Interviewer: The binder covers a patch of a DUF86 domain-containing protein from Kurthia, and these are the sequences.

Target: MYFIDSKKITKNLVYMDSLLQTFETTDWKQDTVHELAAARIANVLIEAVIDVGNTLIDGFIMRDPGSYDDIIDILVDEKVVTPDMEAPLKALISHRRVLVRDILEVDIDALLATMNEVLPNLKQFKPSVEKFVERESGIVVTAFIPEGD

Starting minibinder: MPPINYKAFTLAELADEIRYRKAFRNFIRALIAFLERMAADGEISGKDYRITKGRIERAKKRLRDNLEYLRQAKAEYAAQQ

A model of the two together, with the target as the first chain:
Amino acid sequence: MYFIDSKKITKNLVYMDSLLQTFETTDWKQDTVHELAAARIANVLIEAVIDVGNTLIDGFIMRDPGSYDDIIDILVDEKVVTPDMEAPLKALISHRRVLVRDILEVDIDALLATMNEVLPNLKQFKPSVEKFVERESGIVVTAFIPEGD
Amino acid sequence: MPPINYKAFTLAELADEIRYRKAFRNFIRALIAFLERMAADGEISGKDYRITKGRIERAKKRLRDNLEYLRQAKAEYAAQQ
Repeated sequence: MYFIDSKKITKNLVYMDSLLQTFETTDWKQDTVHELAAARIANVLIEAVIDVGNTLIDGFIMRDPGSYDDIIDILVDEKVVTPDMEAPLKALISHRRVLVRDILEVDIDALLATMNEVLPNLKQFKPSVEKFVERESGIVVTAFIPEGD
Repeated sequence: MPPINYKAFTLAELADEIRYRKAFRNFIRALIAFLERMAADGEISGKDYRITKGRIERAKKRLRDNLEYLRQAKAEYAAQQ
């Protein structure tokens, strides 16, 4: 029973790094299969950022987000990520609606342009989250507190 | 706080709930202590102080709610013995 699932966070962050490495080393415009895979990678990266963000928000009892963008605002406010990461992470998340809901309107050129632009900030996400968790690690290891009256 | 119908729980489920609520109590108390030390730090800015105080108040509410769930689960466990 875990209040902050650090294993789930780590699995998400490691998977993100693997996908970013694949993204950098592949020609996504070579055929339809590769374009579909690029869209899937983008979708998974967006969901991983949201899932890690929500896990931290819930586990560390941060304020409740009102939107996906607000998740990023909270992570900046709580110094999980630096202010320079705000705009890139929101730019990535802005593609979520098309990738999930309006699937016939996916503009692969626009998606790839965003991914290439935000790539450095996505690479910063894992070490930024890990630094935050380490900084607050004294509270993720629950100390035994003798039961009072 | 959302109600939980502990009368619908088995004894095994109530025992698990009590263990969970005790563990969460201990975690929240540790978090509050950590945040109060941060809030007492003279290096913290006005915005960071307000954010930290907000976390403390939310954590205190979660602690109060959790303690009530724990009391109810213990009472039902005893009633089913």

What is that surface like?

Designer: It mixes hydrophobic side chains, including the target's F3, I61, I139 and V140, with charged ones such as D77, E78, K79 and E136. The binder's first helix mostly meets the hydrophobic part, while its second runs along the target's F60 to R63 and D77 to K79. All the structures and binding effects here are computed, and none has been measured.

Interviewer: What does N26S do, in the binder's first helix?

Designer: Predicted affinity is essentially unchanged. Asparagine only grazes the target's I145, and serine just brushes its A143 and F144, so the position looks peripheral. The binder's R58 gains a hydrogen bond to the backbone of target M62, with no evident benefit. The starting design remains the incumbent.

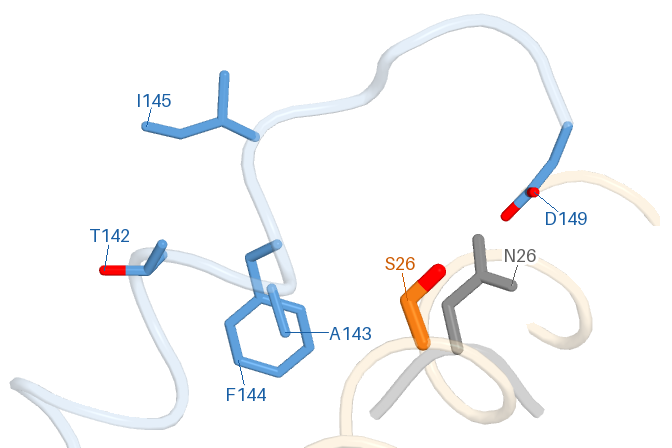
N26S near target A143, F144 and I145, with the old side chain gray, the new one orange and target residues blue. In every panel, a dashed line is a polar contact in that particular model; the text follows the consensus of the predictions, so the two can differ.

Interviewer: And R55Q, in the second helix?

Designer: That mutant scores far below the incumbent. Arginine here hydrogen-bonds to the target's F60 backbone, lies against F60 and E78, and forms salt bridges with E78 and E136. With glutamine, the binder cannot be placed reliably. I infer that the site needs arginine's reach and positive charge, which a shorter, neutral amide cannot supply.

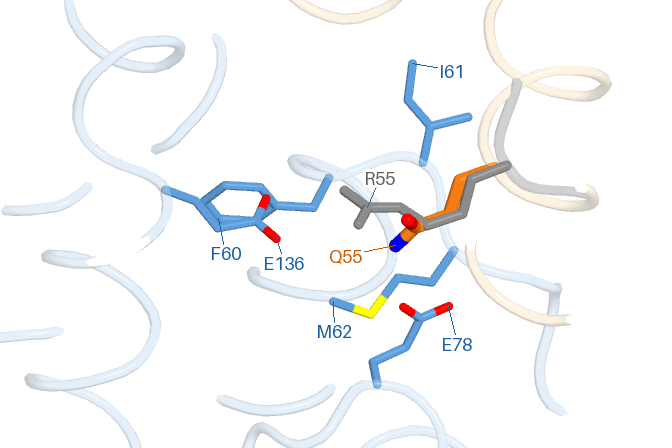
R55Q laid onto the earlier design's pose, with target F60, E78 and E136.

Interviewer: How does F27L fare, in the first helix?

Designer: It is predicted to bind more weakly. Leucine touches the same target residues as phenylalanine, F3 and V140, but a broad, flat ring probably fills that space better. New contacts from binder R25 to target D149 and from binder R62 to the target's D58 backbone do not compensate.

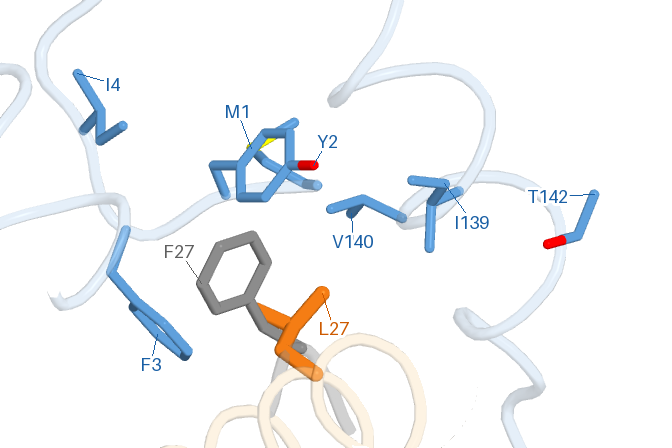
F27L among target F3, I4, I139 and V140.

Interviewer: What about K22A, on the same helix?

Designer: It scores about level with the incumbent. Lysine makes only glancing contact with the target's E147, and alanine has no lasting partner. The pose does shift: the binder's Y20 and F24 meet target D58 and its P2 meets D64, while its F34 leaves E136 and I139 and its K47 leaves D77. Those gains and losses may cancel. The mutation is not kept.

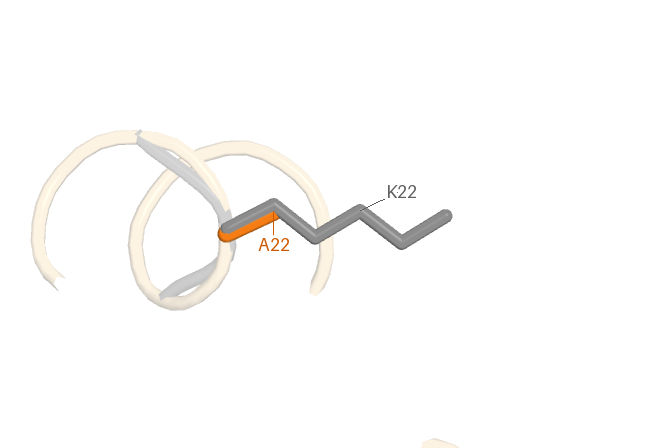
K22A with the old binder laid onto the new pose and no target residue close enough to draw.

Interviewer: What happens with F27Y?

Designer: Predicted affinity rises, and this mutant becomes the incumbent. The ring stays against the target's F3, trades V140 for A143, and now hydrogen-bonds to the backbone of G59. Binder R58 also picks up the bond to the target's M62 backbone, although that did nothing noticeable in N26S. Tyrosine likely suits this spot because it keeps the aromatic surface and adds a hydroxyl within reach of a backbone partner.

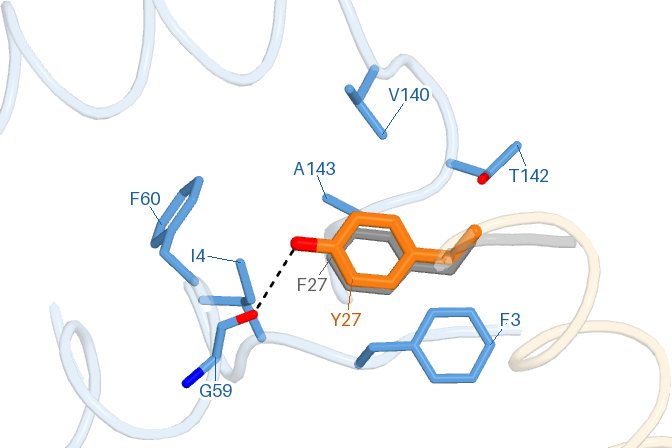
F27Y with target F3, G59, V140 and A143.

Interviewer: And from there, Y27R?

Designer: Predicted affinity falls steeply, and no trustworthy pose emerges. Arginine can donate hydrogen bonds, but it would put a flexible, charged group where tyrosine rests against the target's F3 and A143. Taken with leucine, that suggests the position favors an aromatic ring. Y27 stays.

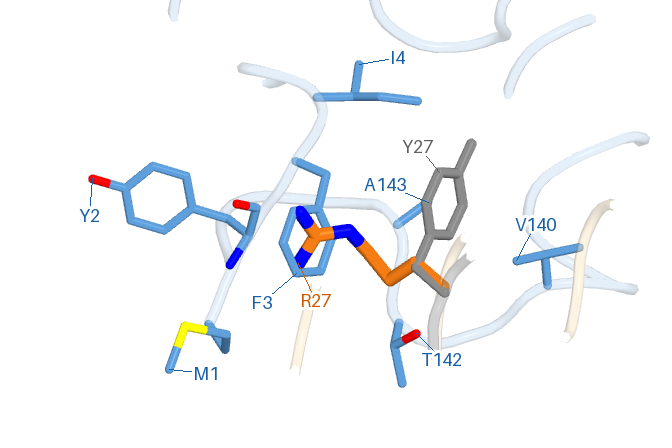
Y27R laid onto the earlier design's pose, near target F3, V140 and A143.

Interviewer: What does F34A do, further along that helix?

Designer: It makes little difference to predicted affinity. Phenylalanine leans on the target's E136 and I139, whereas alanine reaches only I139. The salt bridge from binder R55 to target E78 also disappears. This ring seems to contribute little, unlike the one at 27, but removing it gains nothing, so F34 remains.

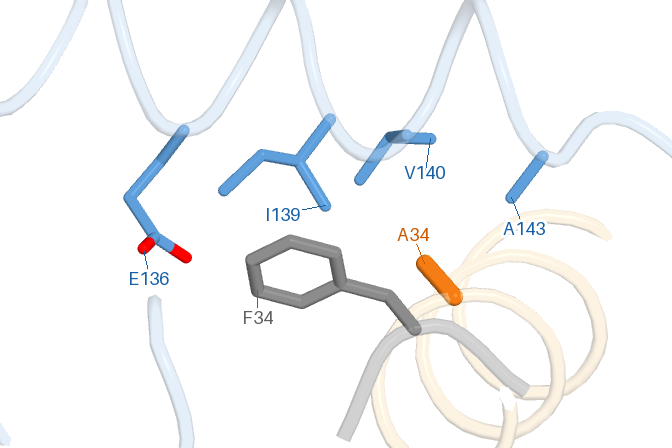
F34A beside target E136 and I139.

Interviewer: How about R58S, in the second helix?

Designer: The mutant is predicted to bind much more weakly. Arginine lies along the target's M62 and R63 and hydrogen-bonds to the backbone of I61 and M62. Serine only skims that loop, probably because it is too short. The binder's R55 also loses target E136, and its A59 loses I61. New contacts with I61 from binder F24 and Y27, and with the target's D58 backbone from binder R62, do not rescue it.

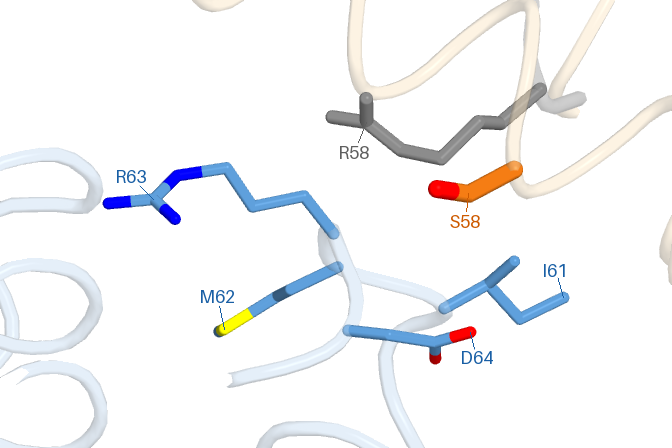
R58S along the target loop from I61 to D64.

Interviewer: And D48N, earlier in that helix?

Designer: It scores below the incumbent. Aspartate forms a salt bridge with the target's K79, while asparagine has only faint contact with K79 and D77. The two side chains are nearly the same size, so the lost negative charge is the likely cause.

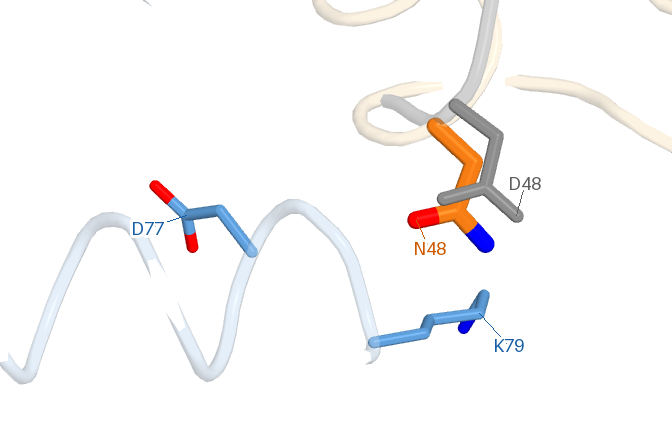
D48N beside target D77 and K79.

Interviewer: What about D48Y together with A59F, both in the second helix?

Designer: Predicted affinity falls a long way, and the model finds no dependable pose. Tyrosine removes the charge that pairs with the target's K79, and phenylalanine puts a large ring where alanine sits against the target's I61. Either could hurt, and this mutant cannot separate them.

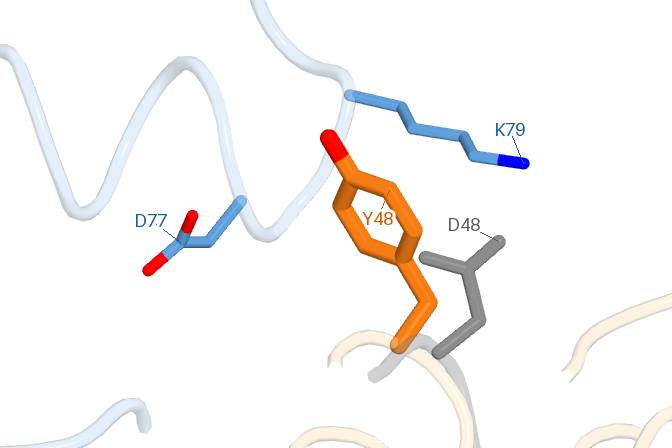
D48Y with target D77 and K79.

Interviewer: How does Y20M do, in the first helix?

Designer: It is predicted to bind about as tightly as the incumbent. Tyrosine contacts the target's F3, and methionine contacts its M1 instead. One hydrophobic contact appears to stand in for another, and Y20 is retained.

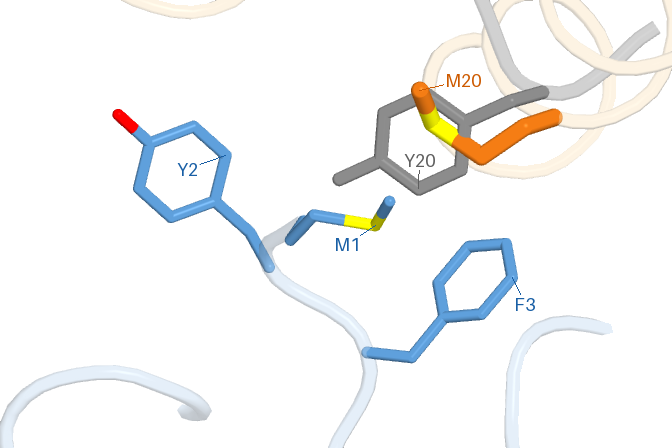
Y20M near target M1, Y2 and F3.

Interviewer: And R58W?

Designer: It scores well below the incumbent, by a wide margin, and its placement on the target is uncertain. Tryptophan has bulk, but it is rigid and neutral, and probably cannot follow the target's I61 to R63 loop as arginine does. Since serine also fares poorly, the position seems to favor a long, flexible side chain with a polar, charged tip.

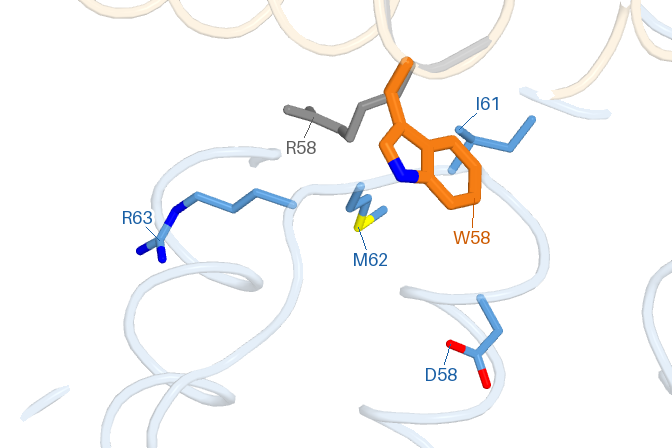
R58W laid onto the earlier design's pose, with target I61, M62 and R63.

Interviewer: What does F34Y give?

Designer: Predicted affinity holds steady. Tyrosine keeps the contacts with the target's E136 and I139 and adds a hydrogen bond to E136, which may be worth little more than the bonds to water it replaces. With alanine also neutral, this looks like a tolerant position. The incumbent stands.

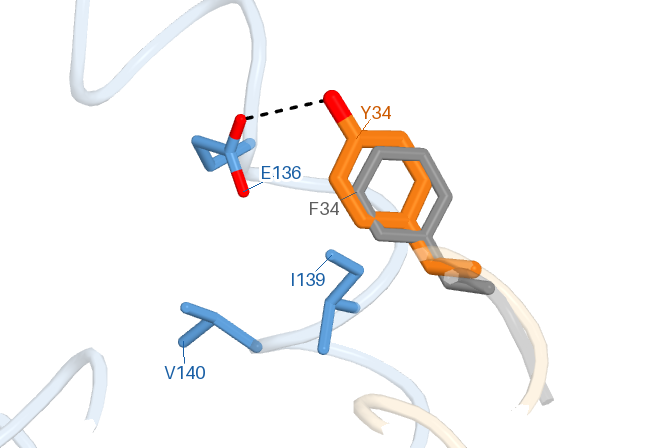
F34Y with target E136, I139 and V140.

Interviewer: What about R19F in the first helix, with A59L in the second?

Designer: The pair is predicted to bind far more weakly. Position 19 has no persistent target contact as either residue. Leucine at 59 still touches the target's I61, but the binder's I28 and L31 lose that residue, and its R55 no longer lies against target E78. The larger side chain may wedge the surfaces apart, which would also fit the mutant containing A59F. Neither change at 59 is tested alone, though, and R19F could contribute.

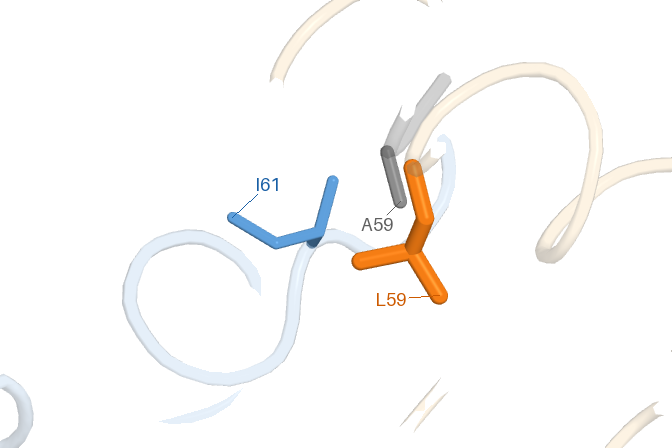
A59L beside target I61.

Interviewer: And A23G with F24Y, neighbors in the first helix?

Designer: This mutant scores above the incumbent and replaces it. Glycine has less contact with the target's F3 than alanine, while tyrosine keeps the ring against F3. Binder R62 gains a hydrogen bond to the target's D58 backbone, and binder R58 loses its bonds to the backbone of target I61 and M62. The contacts don't explain the gain, since that R62 bond also appears in mutants that score lower. Both mutations go forward, and neither can be credited alone.

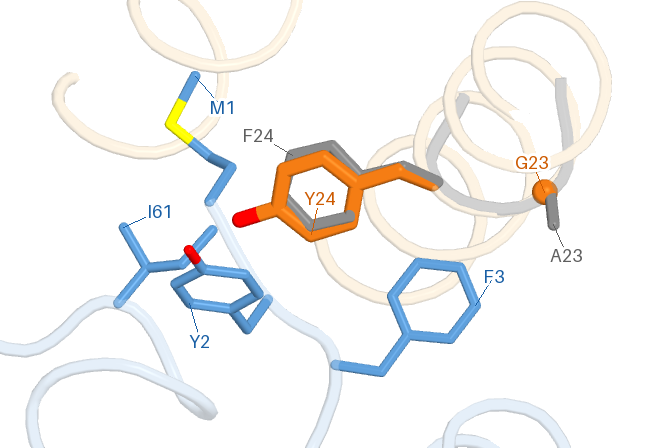
F24Y and A23G with target M1, Y2, F3 and I61.

Interviewer: What does M38R do, also in the first helix?

Designer: It is predicted to bind more tightly, and it is kept. Methionine has no regular partner on the target, whereas arginine forms a salt bridge with E136. The likely benefit is that an unused position now brings a positive charge to the target's acidic patch.

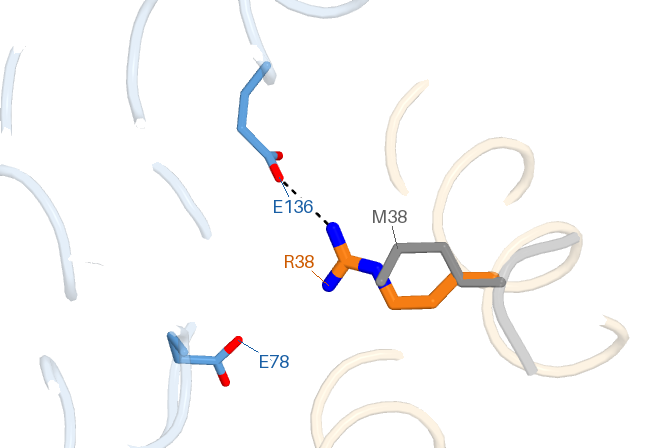
M38R near target E78 and E136.

Interviewer: Which design comes out best overall?

Designer: The one carrying A23G, F24Y, F27Y and M38R. It scores far above the starting design, and its interface is predicted with confidence.

Final minibinder: MPPINYKAFTLAELADEIRYRKGYRNYIRALIAFLERRAADGEISGKDYRITKGRIERAKKRLRDNLEYLRQAKAEYAAQQ

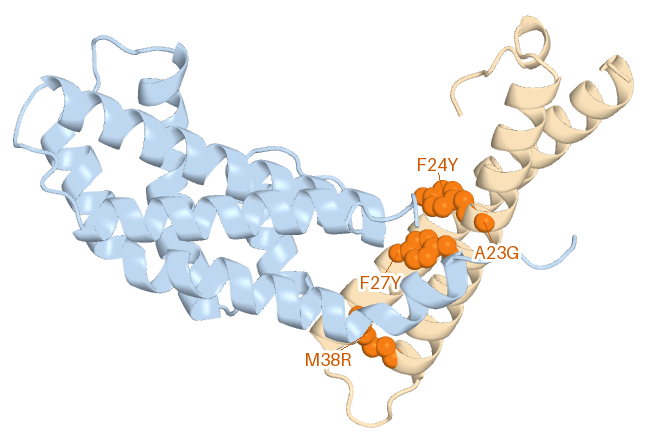
The final complex, with the target pale blue, the binder pale orange and the side chains that differ from the start as orange spheres.

Interviewer: So what does this target want from a binder?

Designer: The predictions favor an aromatic ring at binder position 27, best a tyrosine, which lies against the target's F3 and nearby hydrophobic residues and bonds to its G59 backbone. They favor arginines at 55 and 38 facing the target's acidic patch, with 55 reaching E78 and E136 and 38 reaching E136. Arginine is also preferred at 58, along the target's M62 and R63, and a negative charge at 48, opposite its K79.

Around those, the modelled interface has the binder's I28, L31 and A59 against target I61, and G23 with Y24 is favored as a pair near target F3. Binder positions 20, 22, 26 and 34 tolerate the substitutions tried. The predictions argue against removing the ring at 27, replacing the arginines at 55 and 58, or neutralizing 48, and more tentatively against adding bulk at 59.